Scientist: The target is a transposase IS200-like domain-containing protein from Lentisphaerota, and the binder is a nanobody.
Target sequence: MPDWPHSPVHRLSERGAYMVTSGTYHRELLLNSHRKLTFFQDCLFDISKEFGWNLQAWAVMGNHFHFIASSPENPGNLRTFISKLHTLTSKKFNEMDNSQGRRVWYQYYDSHITYPQSYFARLKYVHNNPAHHGIVPVSEEYDWCSAAWFKRTSDKSFAGTVESFKTDNLNVYDDF
Starting nanobody: EVQLVESGGGLVQAGGSLRLSCVASGITYGLSFVAWYRQPPGNERDWVATILFDKTGYADSVKGRFTVSRDNAKNTLYLQMNSLEPEDTATYYCWDGFRNIWGQGTLVTVSS

Modelled complex:
């Protein structure tokens, strides 16, 4: 198991852009079907909207996810947002697997993005995550990542800016 | 309807300074992600500077010479450009990143 705290202190007092990472218990590949991945992604969209978080990037993998979102004016509701996301998806996956009582999610990590260059690099990182983990040769081919959406909908000049940044010095937990 | 209007462009000699303004109208909840881009003649738009909430960042080519700032009371984004070089010649655009809205641009010409 990762050594990062079971219940980390989440001191979210600043409106801003945040990156969130969460993994399954023991890194098990529990999101192992198109139906599970789609259900998770739909929950992420619905619950983030419910809590006032505007998604800018996401990648949903077999045993973890990352997303970047801008916060509401008071970002203190992130804990409740993630708790609801974990609870609803755990219940559904356990029903699908006939594994009632199984622990699905371990915990989550959030990072306040404090520099525009880090924001660009983190957007690139999230969009490259499926290719980084070897799931697909090109992340735009993976339906549970925002990479294809970003290519279709973002301004081309902004997309070029994002692509120009290196991701090798980011402090992102991704030991999955 | 949100609109962005740039001003302050013009002809300046190398080594000179200009201050660009971008006035946003129709805003209900501020400019949280805003940037300056520039488009040199015959080229793509290049990133210049960004304000992301309260944090600023600059392209390497302008760092130390340009300063981006914002006046929330006036819904105005500024770009102070010092030590201008001929390579800074471009149409400068402001951009609201979350709304994906561009201004019309203001031309800056730096003569040698």
């Amino acid at each position: 198991m990762p050594d990062w705290p079971h219940s980390p202190v989440h001191r979210l007092s600043e409106r801003g852009a945040y990156m969130v990472t969460s993994g399954t218990y023991h890194r098990e590949l529990l999101l192992n079907s198109h139906r599970k991945l789609t259900f998770f992604q739909d929950c992420l969209f619905d619950i983030s909207k419910e809590f006032g978080w505007n998604l800018q990037a996401w990648a949903v993998m077999g045993n973890h996810f990352h997303f970047i979102a801008s916060s509401p004016e008071n970002p203190g509701n992130l804990r409740t947002f993630i708790s609801k996301l974990h609870t609803l998806t755990s219940k559904k996956f356990n029903e699908m697997d006939n594994s009632q009582g199984r622990r699905v999610w371990y915990q989550y990590y959030d990072s306040h993005i404090t520099y525009p260059q880090s924001y660009f690099a983190r957007l690139k990182y999230v969009h490259n995550n499926p290719a980084h983990h070897g799931i697909v040769p090109v992340s735009e081919e993976y339906d549970w990542c925002s990479a294809a959406w970003f290519k279709r909908t973002s301004d081309k000049s902004f997309a070029g800016t994002v692509e120009s940044f290196k991701t090798d010095n980011l402090n992102v937990y991704d030991d999955f | 309807e949100v609109q962005l209007v740039e001003s302050g462009g013009g002809l300046v000699q190398a080594g000179g300074s200009l201050r660009l303004s971008c006035v946003a109208s129709g805003i209900t909840y501020g400019l949280s992600f805003v940037a300056w881009y520039r488009q040199p003649p015959g080229n793509e738009r290049d990133w210049v500077a960004t304000i992301l909430f309260d944090k600023t960042g600059y392209a390497d080519s302008v760092k130390g010479r340009f300063t981006v700032s914002r006046d929330n009371a006036k819904n105005t984004l500024y770009l102070q450009m010092n030590s201008l070089e001929p390579e800074d010649t471009a149409t400068y655009y402001c951009w609201d990143g979350f709304r994906n809205i561009w201004g019309q641009g203001t031309l800056v010409t730096v003569s040698s």
Structures and changes in binding alike are computed here, by a model that scores predicted interfaces, and none of them is measured. The first design makes two substitutions in CDR2, T50I and L52I. In the parent sequence, T50 rests against the target's P116, and L52 against P116 and Y119. What happens?

Colleague: The modelled interaction gets much weaker. Neither isoleucine can be placed with confidence, so there are no new contacts to read. Isoleucine is bulkier than threonine and shaped differently from leucine, which may spoil the fit, but the pair can't be separated. The parent sequence stays as it was.

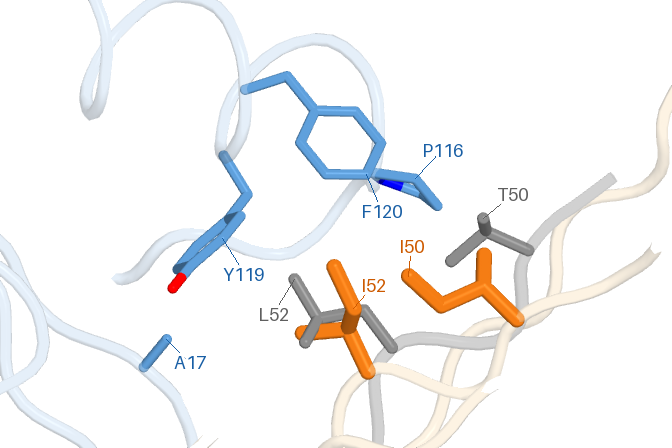
T50I and L52I near the target's A17, P116, Y119 and F120, with old side chains in gray, new ones in orange and target residues in blue. Throughout, dashed lines are the polar contacts of just the one model drawn; the description keeps to bonds found in a majority of the models.

Scientist: The next design keeps T50 and changes L52 again, with L52P and K55S. The old leucine touches P116 and Y119, and K55, also in CDR2, lies against the target's T114.

Colleague: Again the modelled interaction weakens greatly, and the parent sequence is kept. The model gives no trustworthy position for P52 or S55. Proline is rigid and serine is much shorter than lysine, so either substitution could be at fault.

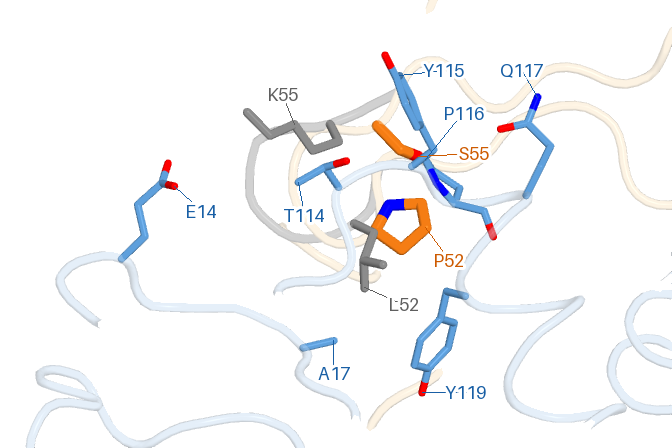
L52P and K55S, laid onto the earlier design's pose, near the target's T114, Y115, P116 and Y119.

Scientist: Now Y29R in CDR1 with F53L in CDR2. Y29 has no steady contact with the target, while F53 sits against R15, G16, A17 and S70.

Colleague: This design also falls far behind the parent sequence, which carries on unchanged; the modelled interaction is much weaker. Where R29 and L53 end up is uncertain. Losing the aromatic ring at 53 is a plausible cause, though the charge added at 29 could matter too.

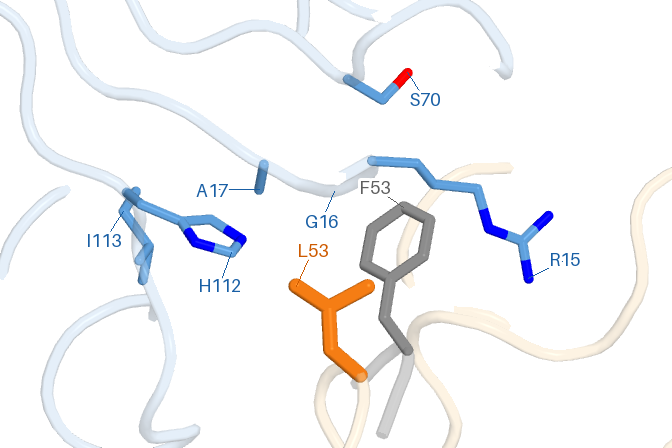
F53L near the target's R15, G16, A17 and S70.

Scientist: What about S32L in CDR1 with G57L in CDR2? S32 hydrogen-bonds to the target's R15, and G57 makes only slight contact with P116 and Q117.

Colleague: The modelled interaction gets much weaker, so both substitutions are dropped. Neither leucine has a reliable placement. Leucine's side chain can't hydrogen-bond to R15 as serine does, and at 57 it adds bulk where there was none; either could contribute.

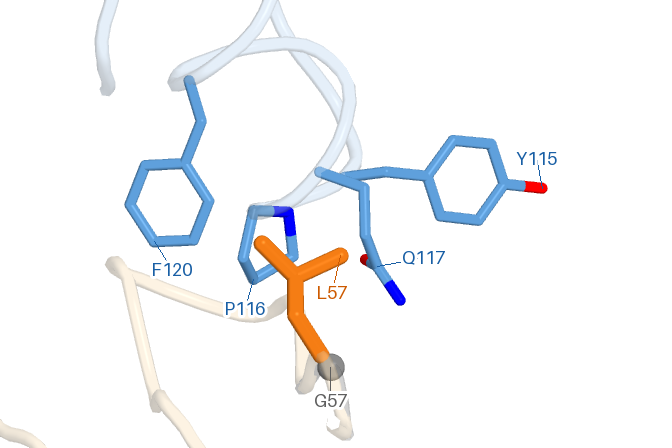
G57L, laid onto the earlier design's pose, near the target's Y115, P116, Q117 and F120.

Scientist: S32L returns, this time with F53Y. So the hydrogen bond to R15 is at stake again, along with the phenylalanine's contacts with R15, G16, A17 and S70.

Colleague: Once more there is a large weakening, and the parent sequence holds. Here the contacts can be read. L32 lies against R15 without the hydrogen bond, and Y53 keeps R15 and G16 but loses A17 and S70. K55 gains contact with Y115, which doesn't make up for it. Tyrosine's extra polar group may suit this spot poorly.

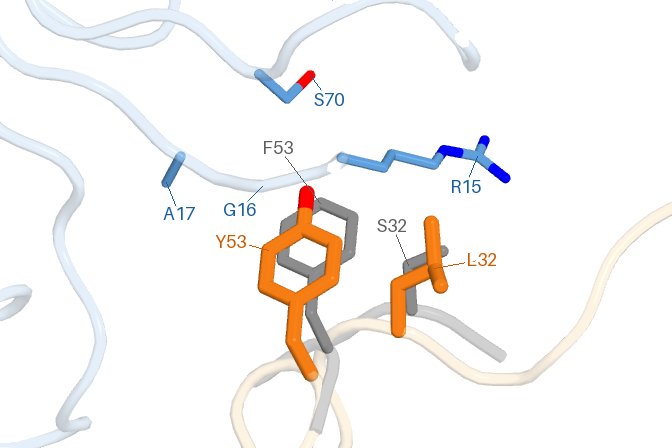
S32L and F53Y near the target's R15, G16, A17 and S70.

Scientist: Suppose position 32 becomes acidic instead: S32E, together with T56W in CDR2. S32 still has its hydrogen bond to R15, and T56 only grazes P116 and Q117.

Colleague: The modelled interaction is about unchanged, so the parent sequence is retained. E32 forms a salt bridge with R15, as opposite charges would allow. W56, despite its size, merely grazes P116. The contacts don't show why the salt bridge brings no net gain.

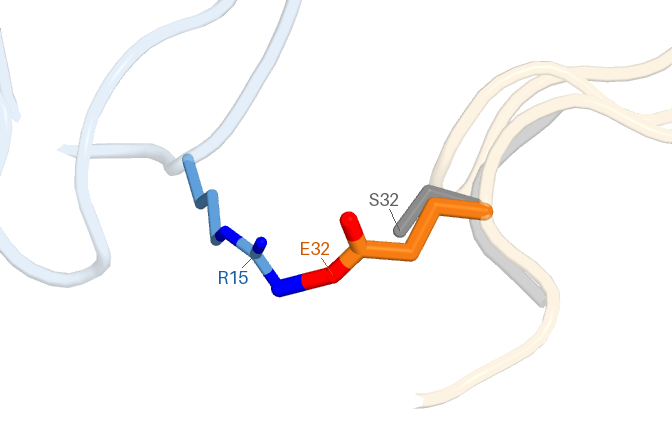
S32E near the target's R15.

Scientist: Next come L52I and K55Q. L52 touches P116 and Y119, and K55 touches T114.

Colleague: The modelled interaction is far weaker, and neither substitution is kept. I52 and Q55 have no dependable positions. Glutamine is shorter than lysine and uncharged, while isoleucine changes the shape at 52, so the blame can't be assigned.

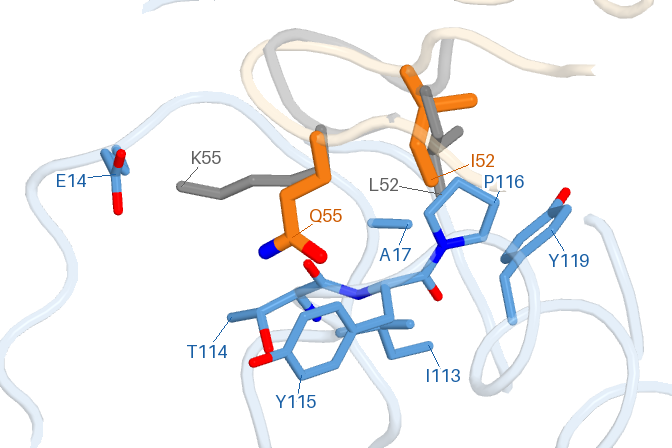
K55Q and L52I, laid onto the earlier design's pose, near the target's T114, Y115, P116 and Y119.

Scientist: T56W comes back, now with F33L in CDR1. F33 lies against Y119, F120 and F158 on the target, and T56 grazes P116 and Q117.

Colleague: The modelled interaction gets weaker, though the drop is smaller than in the last design. L33 keeps Y119 but loses F120 and F158, probably because leucine is smaller and has no ring. W56 again makes only slight contact with P116. The parent sequence is still the starting one.

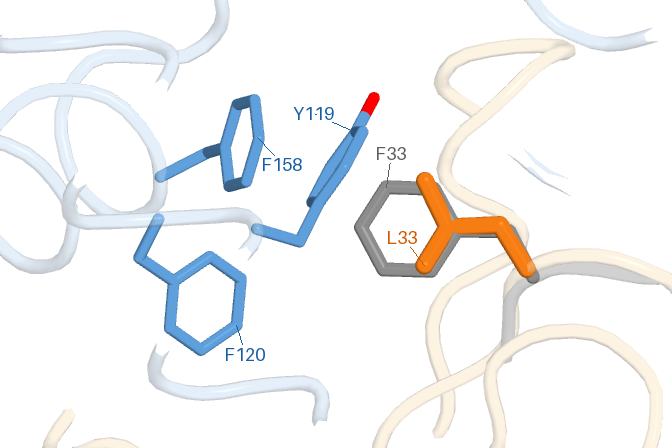
F33L near the target's Y119, F120 and F158.

Scientist: Then T50I with F53Q. T50 touches P116, and F53 has its contacts with R15, G16, A17 and S70.

Colleague: A large weakening, and no change to the parent sequence. The model can't settle where I50 or Q53 goes. Replacing an aromatic ring with a polar side chain probably costs something at 53, but I50 may share the damage.

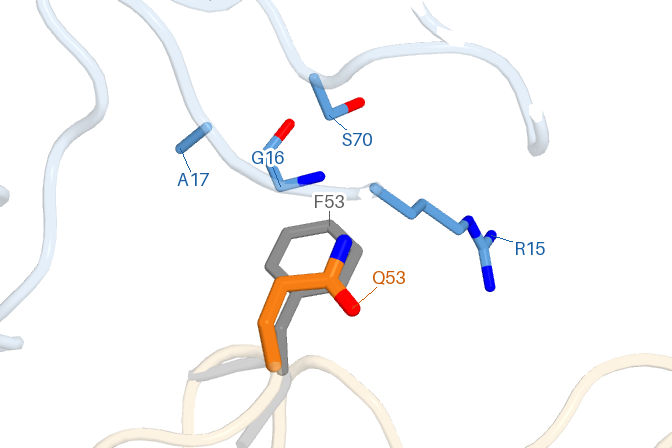
F53Q near the target's R15, G16, A17 and S70, laid onto the earlier design's pose.

Scientist: Position 55 again, with K55R, plus T56P beside it. K55 touches T114, and T56 grazes P116 and Q117.

Colleague: Here the modelled interaction gets stronger, and both substitutions enter the parent sequence. R55 keeps T114 and adds Y115, while P56 grazes the same two residues as before. Arginine keeps the positive charge and is a little larger, which may explain the added contact, but proline's share is unknown.

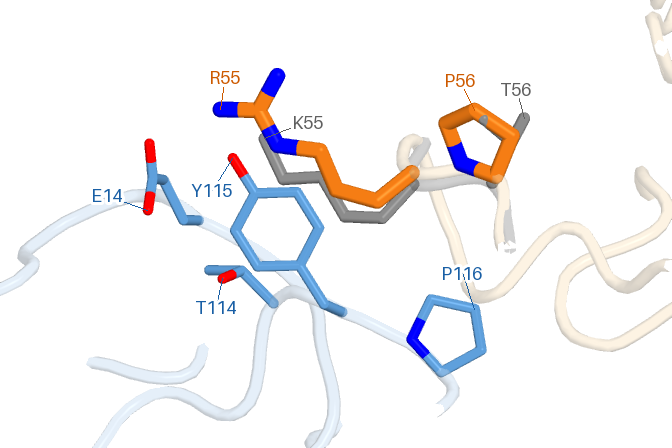
K55R and T56P near the target's E14, T114, Y115 and P116.

Scientist: With R55 and P56 in place, the next design has S32D and F33N. S32 hydrogen-bonds to R15, and F33 lies against Y119, F120 and F158.

Colleague: The modelled interaction gets stronger again, so D32 and N33 are carried forward. D32 forms a salt bridge with R15, a natural match of charges. N33 just grazes Y119, and T50 loses a contact with F120. The salt bridge may outweigh those losses, but the two substitutions weren't separated.

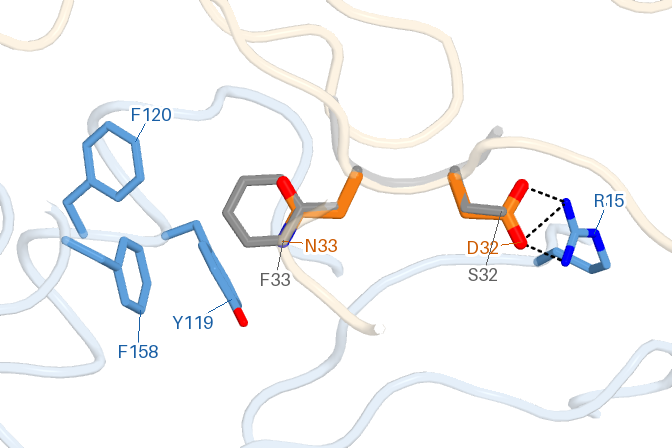
S32D and F33N near the target's R15, Y119, F120 and F158.

Scientist: Now R55V, with N100H in CDR3. R55 touches T114 and Y115 and also hydrogen-bonds to Y115. N100 makes slight contact with T153 and D155.

Colleague: The modelled interaction gets weaker, and the parent sequence keeps R55 and N100. V55 touches T114, Y115 and P116, H100 reaches F158, and F98 gains Y119. Even with those additions the design loses ground, perhaps because valine can't replace arginine's hydrogen bond.

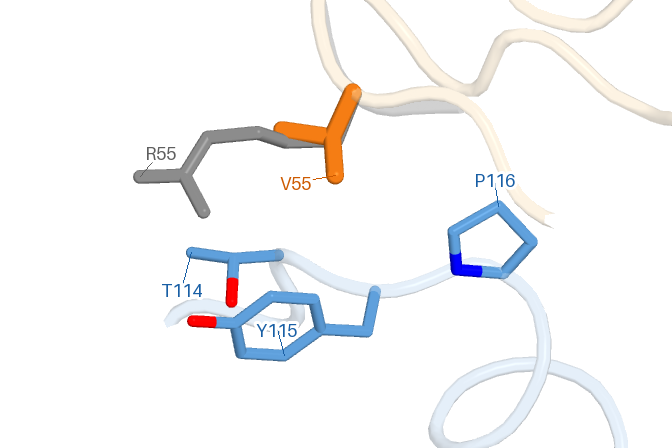
R55V near the target's T114, Y115 and P116.

Scientist: What do P56V and F98M do? P56 grazes P116, and F98, in CDR3, lies against Q56 and S70.

Colleague: They leave the modelled interaction much weaker, so both are set aside. M98 has only slight contact with N54, Q56 and S70, and V56 grazes Y115 and P116. The likelier loss is at 98, where methionine lacks the flat ring, though the pairing leaves some doubt.

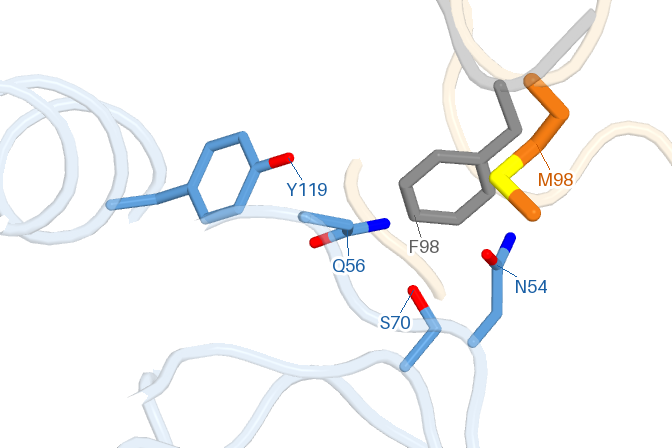
F98M near the target's N54, Q56, S70 and Y119.

Scientist: Another try at 55: R55W, with Y58N, also in CDR2. R55 has T114 and Y115, including the hydrogen bond to Y115, and Y58 grazes Q117.

Colleague: The modelled interaction gets stronger, and W55 and N58 join the parent sequence. W55 gives up Y115 but lies against H112 and T114, and N58 hydrogen-bonds to Q117 through its backbone. F53 gains S70, while L52 loses P116. Tryptophan's large aromatic surface may compensate for the lost hydrogen bond, though N58 could be helping.

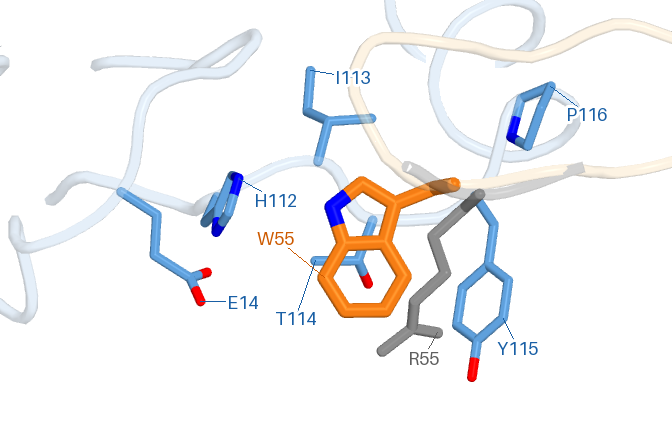
R55W near the target's H112, I113, T114, Y115 and P116.

Scientist: Next, N33I with N100H. N33 grazes Y119, and N100 grazes T153 and D155.

Colleague: The modelled interaction gets weaker, and the parent sequence keeps both asparagines. I33 grazes Q56 and Y119, H100 has no lasting contact, and L52 picks up I113 and P116. The contacts don't really explain the result, since more are gained than lost.

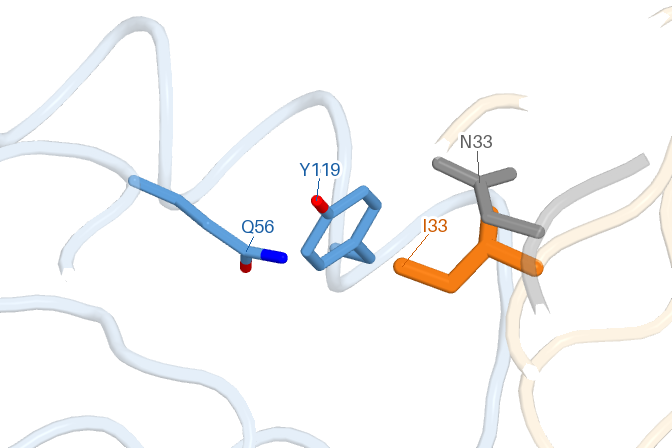
N33I near the target's Q56 and Y119.

Scientist: So which design finishes as the best?

Colleague: The one with S32D, F33N, K55W, T56P and Y58N relative to the start. Its modelled interaction is much stronger than the starting nanobody's, and its interface is predicted with confidence.
Final nanobody: EVQLVESGGGLVQAGGSLRLSCVASGITYGLDNVAWYRQPPGNERDWVATILFDWPGNADSVKGRFTVSRDNAKNTLYLQMNSLEPEDTATYYCWDGFRNIWGQGTLVTVSS

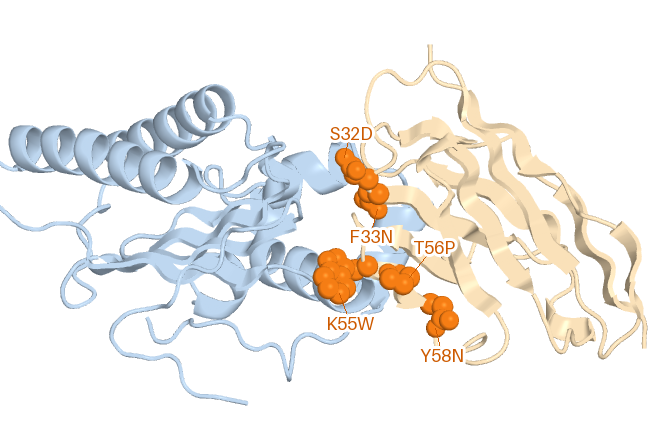
The whole final complex, with the target in pale blue, the binder in pale orange and the side chains that differ from the start as orange spheres.

Scientist: What does this target want from a binder, then?

Colleague: The predictions favor these choices, and because every design paired two substitutions, each one keeps some doubt.

At 32, facing the target's R15, they favor a small polar or acidic side chain. Aspartate is in the best design, glutamate came out even, and both designs with leucine fell far back.

At 53, keep phenylalanine against R15, G16, A17 and S70; leucine, tyrosine and glutamine all came with large losses. Keep the phenylalanine at 98 too, against Q56 and S70.

At 55, near T114, choose something large: arginine and then tryptophan came with gains, whereas serine, glutamine and valine came with losses.

Leave T50 and L52 alone beside P116 and Y119, since even isoleucine went with large losses there.

Position 33 is less clear. Asparagine works alongside D32, but leucine in the starting sequence and isoleucine in the later one both came with weaker predictions.

Finally, be wary of bulk at 57 and of histidine at 100, though neither was tested alone.